Variants of a minibinder against a bacterial mRNA interferase

The starting design is a largely helical, 92-residue minibinder that lays its second helix against a short strand and the flanking loops of a bacterial mRNA interferase.

Starting design: MSLAEYVLFKLKNGSFGFFTVKGIKTEKDVNEFVQIVLKVLDQYGMDRVKQLKDFINVTKRFIKESKGKDRKTFKMLLKAFKKAYKEAKASQ

Target: MNIQRGDIVLVDYPYTSSSETKVRPVLVIQNDRDNQRLKNTIVVQITSQTQRSLEPTQLLIVMAPPEGQESGLRQDSVINCVNLLTLDKDKILRKLGRLPNSLLQKVNDCLKAALELT

Computed backbone of the complex, before any changes:
């Protein structure tokens, strides 16, 4: 599957501490040069749990604006930039949509906050 | 449907984020909800003055359509949206 930074994809994610996996949406944040050549990519968690929405590391996706609808998500969600994962691209089941550049720039701010970058 | 209509409809008839109309009980809850709205406006590059005016107007409609504790909650939200509107307008 050809993936790009900003894609929202469904993955077979080892989200729990059990041996069970769950199919979850994630956001691809790895640069596209490495997305083209490596077996792995870097993703961040997307969750419907919004208790931390005010934290600077969290980006809230709201379904009403067109930018939220382009994501392919079915409900209001939070991109949790603290929860980064390196993922084998074979775990990617399908592409749901993508984050438009305006929101992806806000994700960059969330990643900087999560990693203490300037 | 406007962002204000979407958010307040979801609050009344289900949830918006972790908030429900029944779960907003204190001024602290109200203030947290308003801060979520403001964060959404900033994230989507929306004009605070225009959007908060719409939130005020839509909240007034929800007050008319609500009763009991729900109506009380929307009255608290209206007061908080008016305060946020004044602050946003003063910053222009």
């Amino acid at each position: 599957m050809n993936i790009q930074r900003g894609d929202i994809v469904l993955v077979d994610y080892p989200y729990t501490s059990s041996s069970e996996t769950k199919v979850r949406p994630v956001l691809v944040i790895q640069n596209d040069r490495d997305n083209q050549r490596l077996k792995n990519t870097i993703v961040v968690q997307i969750t419907s749990q919004t208790q931390r929405s005010l934290e600077p590391t969290q980006l809230l996706i709201v379904m009403a604006p067109p930018e939220g609808q382009e994501s392919g998500l079915r409900q209001d969600s939070v991109i949790n930039c603290v929860n980064l994962l390196t993922l084998d691209k074979d775990k990617i089941l399908r592409k749901l949509g993508r984050l438009p550049n305006s929101l992806l720039q806000k994700v960059n701010d969330c990643l900087k906050a999560a990693l203490e970058l300037t | 449907m406007s962002l204000a209509e979407y958010v307040l409809f979801k609050l009344k008839n289900g949830s918006f984020g972790f908030f429900t109309v029944k779960g907003i009980k204190t001024e602290k809850d109200v203030n947290e909800f308003v801060q979520i709205v403001l964060k959404v406006l900033d994230q989507y590059g929306m004009d605070r003055v225009k959007q908060l005016k719409d939130f005020i107007n839509v909240t007034k409609r929800f007050i008319k359509e609500s009763k009991g504790k729900d109506r009380k909650t929307f009255k608290m939200l209206l007061k908080a949206f008016k305060k946020a509107y004044k602050e946003a307008k003063a910053s222009q």

Target residues are always marked as such, and all others belong to the binder. On helix 2, Q35 and I36 rest on target L54, V40 covers target L60 and V62, and K39, Q43 and Y44 hydrogen-bond to the target's backbone. Y6 on helix 1 and the loop residues F16, F18 and M46 complete the interface. All structures and binding outcomes here come from computational prediction, not from measurement.

1. With F18G+V40I+Q43T, predicted affinity rises sharply over the starting design. G18 gives up the phenyl ring's contact with target Q51 but keeps the backbone hydrogen bond to target T50. I40 covers the same residues as valine, while T43 stays on target L59 without glutamine's bond to the backbone of target L60. Glycine may let the loop settle more comfortably, but no swap can be credited alone. This candidate becomes the working design.

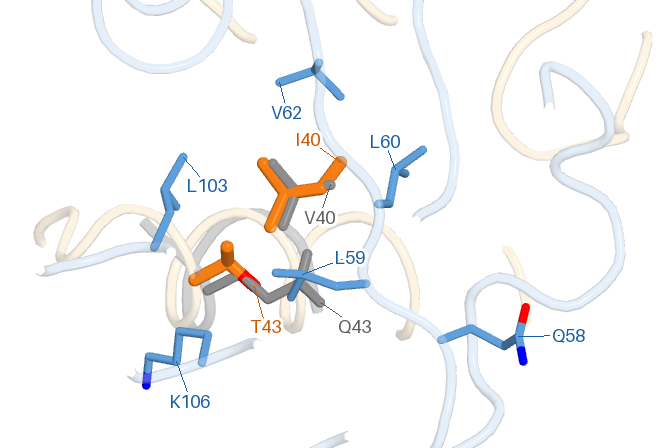
Q43T and V40I, with old side chains in gray, new ones in orange and target residues, including L59, L60 and V62, in blue. Dashes in these pictures mark polar contacts in a single prediction; the text counts only contacts that most of the models share.

2. I36M+K39Y+T43W makes predicted affinity fall steeply, and the binder has no reliable placement. In the working design, K39 donates hydrogen bonds to the backbone of target S53, E55 and Q58. Tyrosine is unlikely to reproduce that network, though added bulk at 36 or 43 could also be responsible.

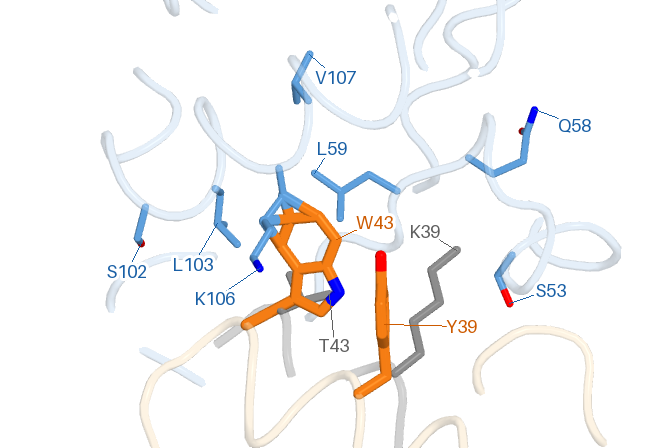
T43W and K39Y with target S53, Q58, L59, L103 and K106.

3. For L3F+G18K+Q35Y, predicted affinity falls far below that of the working design. L3 previously grazed target V62 and A64, G18 bonded to target T50, and Q35 lay on target L54. Every replacement is larger, so crowding is plausible, but the complex is too uncertain to show where.

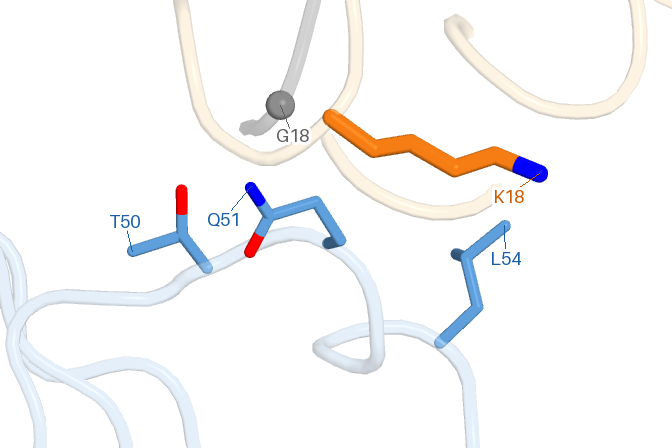
G18K beside target T50, Q51 and L54.

4. E32D+Q35M+I36V raises predicted affinity. All three helix 2 positions face target L54 before and after, with 32 only brushing it. Methionine may offer that leucine a more hydrophobic partner than glutamine does, but the unchanged contacts do not reveal which swap matters. All three enter the working design.

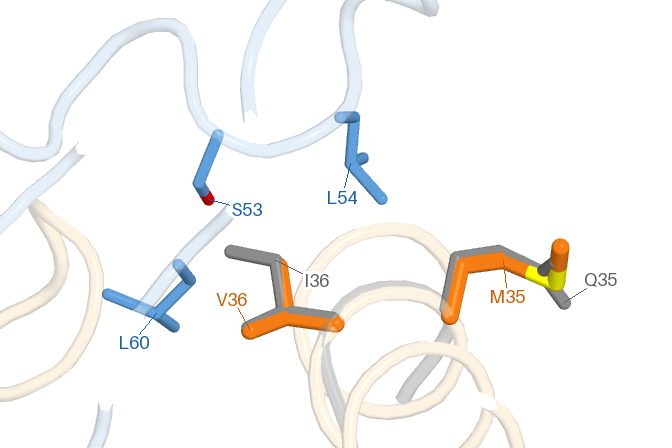
I36V and Q35M near target S53, L54 and L60.

5. The candidate L3R+Y6Q+F16V brings a large fall in predicted affinity, with no dependable binding mode. It removes the aromatic rings of Y6 and F16 from target V62 and puts a charge nearby at position 3. Poorer cover for this hydrophobic patch is a likely cause, although the swaps cannot be separated.

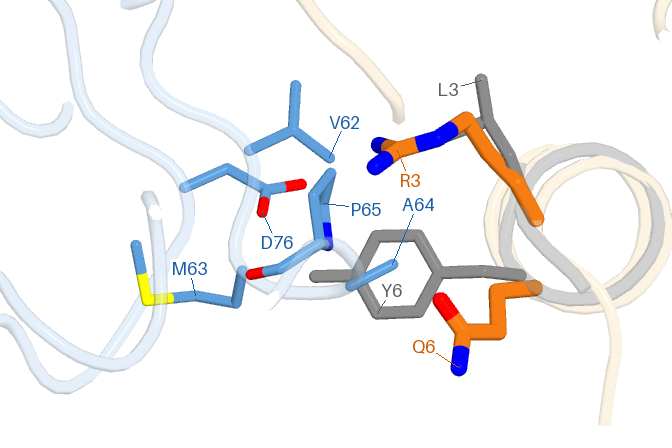
Y6Q and L3R, overlaid on the earlier design's pose, with target V62, A64 and D76.

6. F16K leaves predicted affinity essentially level. The ring's contact with target V62 disappears, and lysine only skims target S48. Y6 also leaves target V62, but G17 takes over from G18 in bonding to target T50, and F19 comes to rest on that threonine. The new loop contacts may offset the losses. The working design keeps F16.

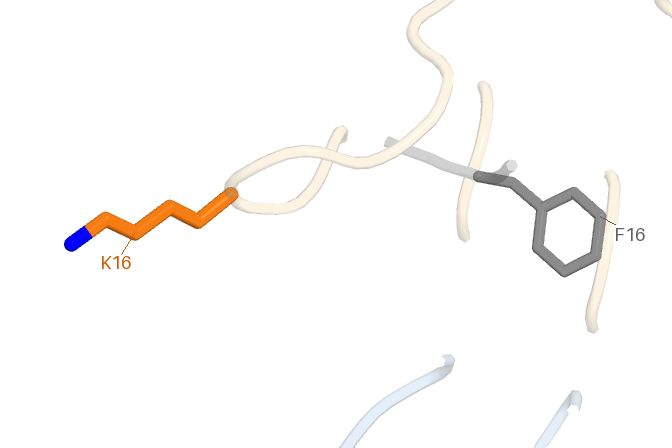
F16K, with the old binder superimposed on the new pose.

7. With D32I alone, predicted affinity falls. Aspartate and isoleucine both make only glancing contact with target L54, so the contacts do not explain the result. A polar side chain may suit this peripheral position better, and D32 stays.

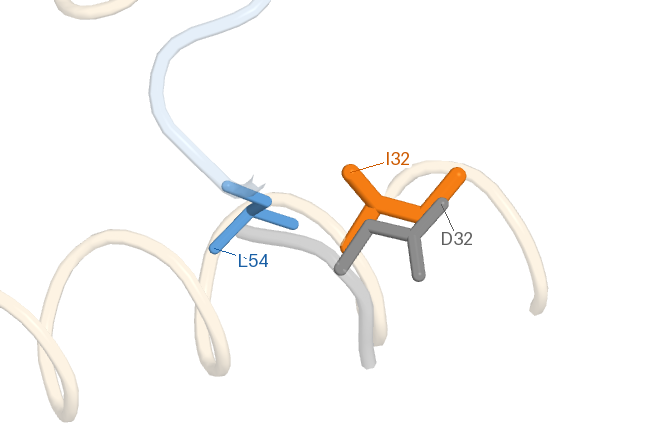
D32I next to target L54.

8. Y6M+G17L+Y44V sends predicted affinity sharply down, and no convincing complex forms. Y6 had bonded to target D76, while Y44 had bonded to the backbone of target V62 and lain against target V62, P65, E67 and L103. Neither replacement has a ring or a hydroxyl, which probably matters, and leucine at 17 may also disturb the loop.

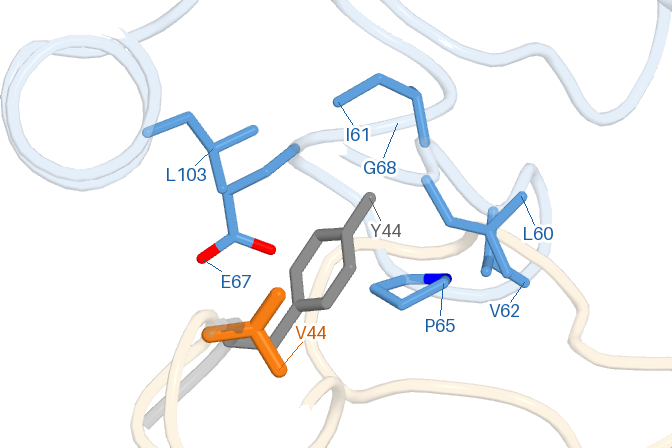
Y44V, placed on the earlier design's pose, among target V62, P65, E67 and L103.

9. I40V restores the starting residue, and predicted affinity rises. Valine keeps the contact with target V62 but does not reach target L60, and K39 no longer leans on target L54. Lost contacts do not themselves explain a gain, but the smaller side chain may fit more easily between helix and target. The working design now carries V40.

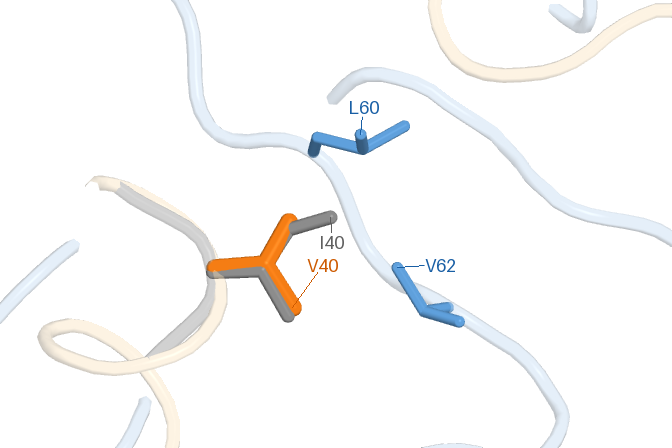
I40V facing target L60 and V62.

10. After G18S, predicted affinity falls a long way. Serine keeps the backbone bond to target T50 and adds contact with target Q51, yet F16 comes off target L60 and Y44 loses its packing against target V62. Even a small side chain here appears to alter how the binder sits, perhaps because the loop needs glycine's backbone freedom.

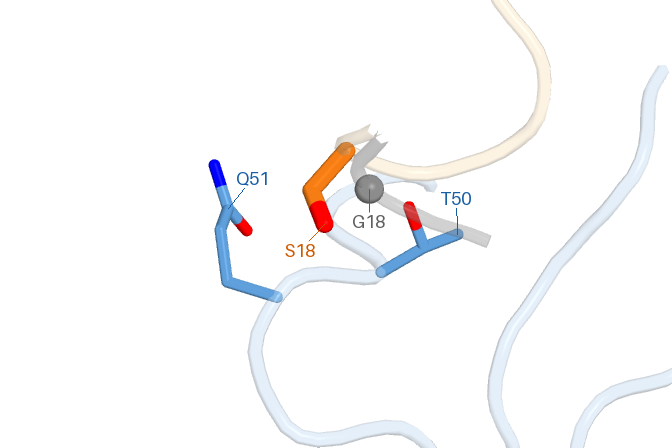
G18S alongside target T50 and Q51.

11. Y6K causes a steep fall in predicted affinity. Tyrosine spans target V62, A64 and D76 and hydrogen-bonds to the aspartate, whereas lysine engages only target A64, bonding to its backbone. G17 gains backbone bonds to target T50 and D76, but F16, D32 and M46 each lose a contact. No salt bridge forms between the lysine and target D76, and the flexible chain seems a poor substitute for the broad ring.

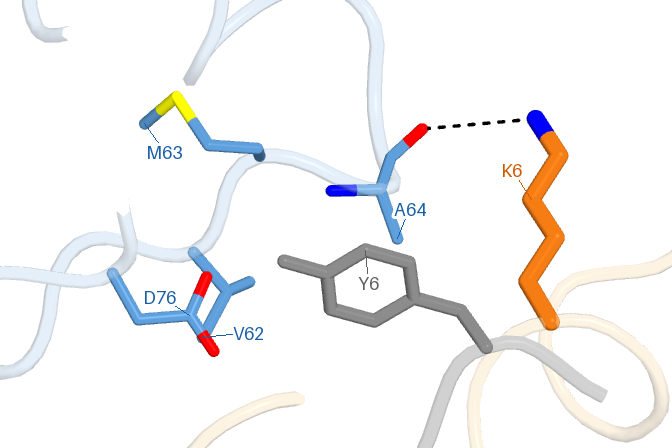
Y6K with target V62, M63, A64 and D76.

12. With G17R+R48P+V58L, predicted affinity drops heavily. R17 bonds to the backbone of target Q51 and S53, and D29 gains a salt bridge with target R52, but the bonds from G18 to target T50 and from K39 to target S53 are lost. Positions 48 and 58 make no lasting contact with the target. Arginine may displace better interactions, or proline may destabilize helix 3.

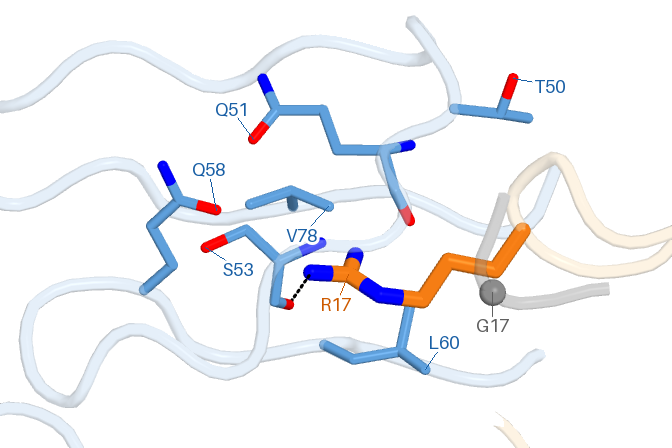
G17R among target T50, Q51, S53 and L60.

13. F19L+V36L+M46L gives about the same predicted affinity as the working design. L36 reaches target S53 and L60 as well as L54, while L46 loses methionine's contact with target P65. Position 19 has no stable partner either way. Gain and loss may cancel, and none of these swaps is kept.

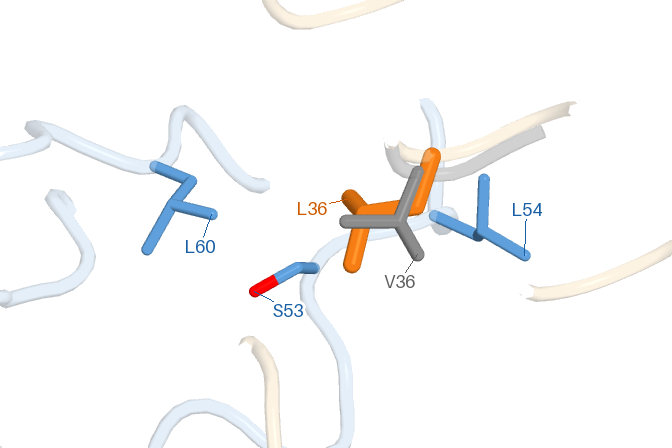
V36L against target S53, L54 and L60.

14. For Y6N+G17H+G18Q, predicted affinity falls greatly and the binder shifts on the target. Of tyrosine's partners, N6 retains only target A64. H17 grazes target T50, and Q18 trades glycine's bond to that threonine for one to the backbone of target Q51. The result agrees with the single swaps at 6 and 18, though each swap's share is unknown.

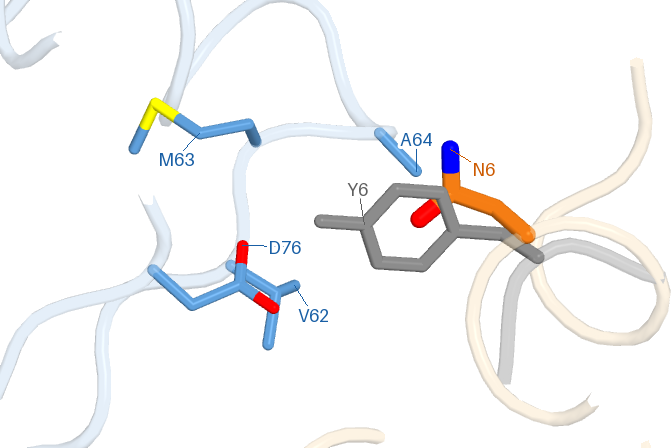
Y6N near target V62, A64 and D76.

15. M35A+V40W+T43Y lowers predicted affinity drastically, leaving the binder's position unresolved. Alanine offers target L54 less surface than methionine, and large rings replace the compact residues on target V62 and L59. Since even isoleucine fares worse than valine at 40, tryptophan may well be too big.

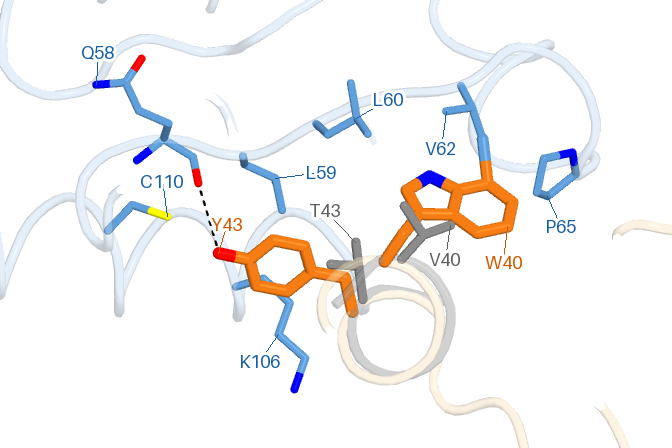
T43Y and V40W with target L59, L60, V62 and K106.

16. With L3W+V40F+T43F, predicted affinity falls sharply, and the binder cannot be placed with confidence. Rings at 40 and 43 may hold helix 2 away from target V62 and L59. Tryptophan at 3, where leucine only brushed target V62 and A64, could also contribute.

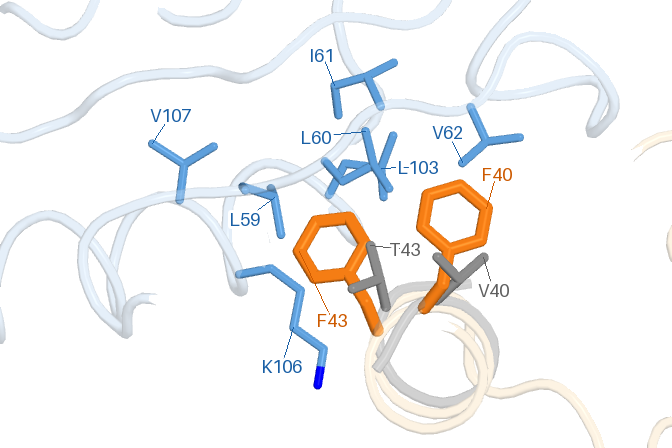
T43F and V40F, overlaid on the earlier design's pose, with target L59, L60, V62 and L103.

The best design overall is candidate 9, which differs from the start by F18G+E32D+Q35M+I36V+Q43T. Its predicted affinity is far higher than the starting design's, and its interface is modelled with confidence.

Final design: MSLAEYVLFKLKNGSFGGFTVKGIKTEKDVNDFVMVVLKVLDTYGMDRVKQLKDFINVTKRFIKESKGKDRKTFKMLLKAFKKAYKEAKASQ

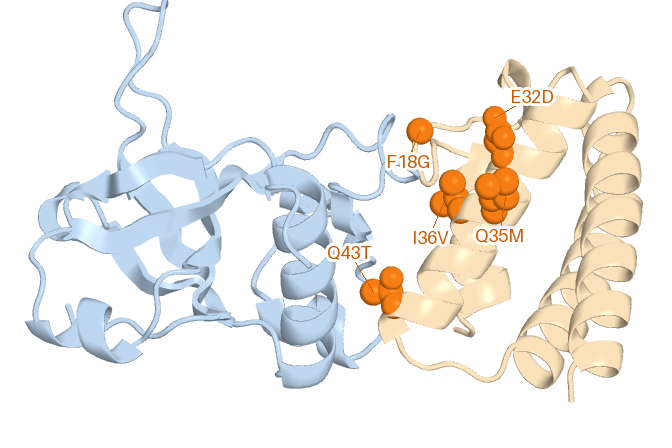
The final complex, with the target in pale blue, the binder in pale orange and side chains that differ from the start as orange spheres.

The predictions favor a binder that covers the target's hydrophobic L54, L59, L60 and V62 while hydrogen-bonding to the nearby backbone. Tyrosine at 6 supplies both a ring over target V62 and A64 and a bond to target D76. K39 and Y44 appear to anchor helix 2 to the target's backbone, although neither is swapped on its own. Position 18 is best as glycine, its backbone bonded to target T50.

Along helix 2, the preferred side chains are modest in size: valine at 40 on target V62, threonine at 43 on target L59, and methionine and valine at 35 and 36 around target L54. At the margins, aspartate is favored over isoleucine at 32, and D42 forms a salt bridge with target K106. Positions 16, 36 and 46 seem to tolerate some change. The predictions argue against replacing Y6, adding a side chain at 18 or putting aromatic residues at 40 and 43 together, and they show that a new contact does not by itself raise expected affinity.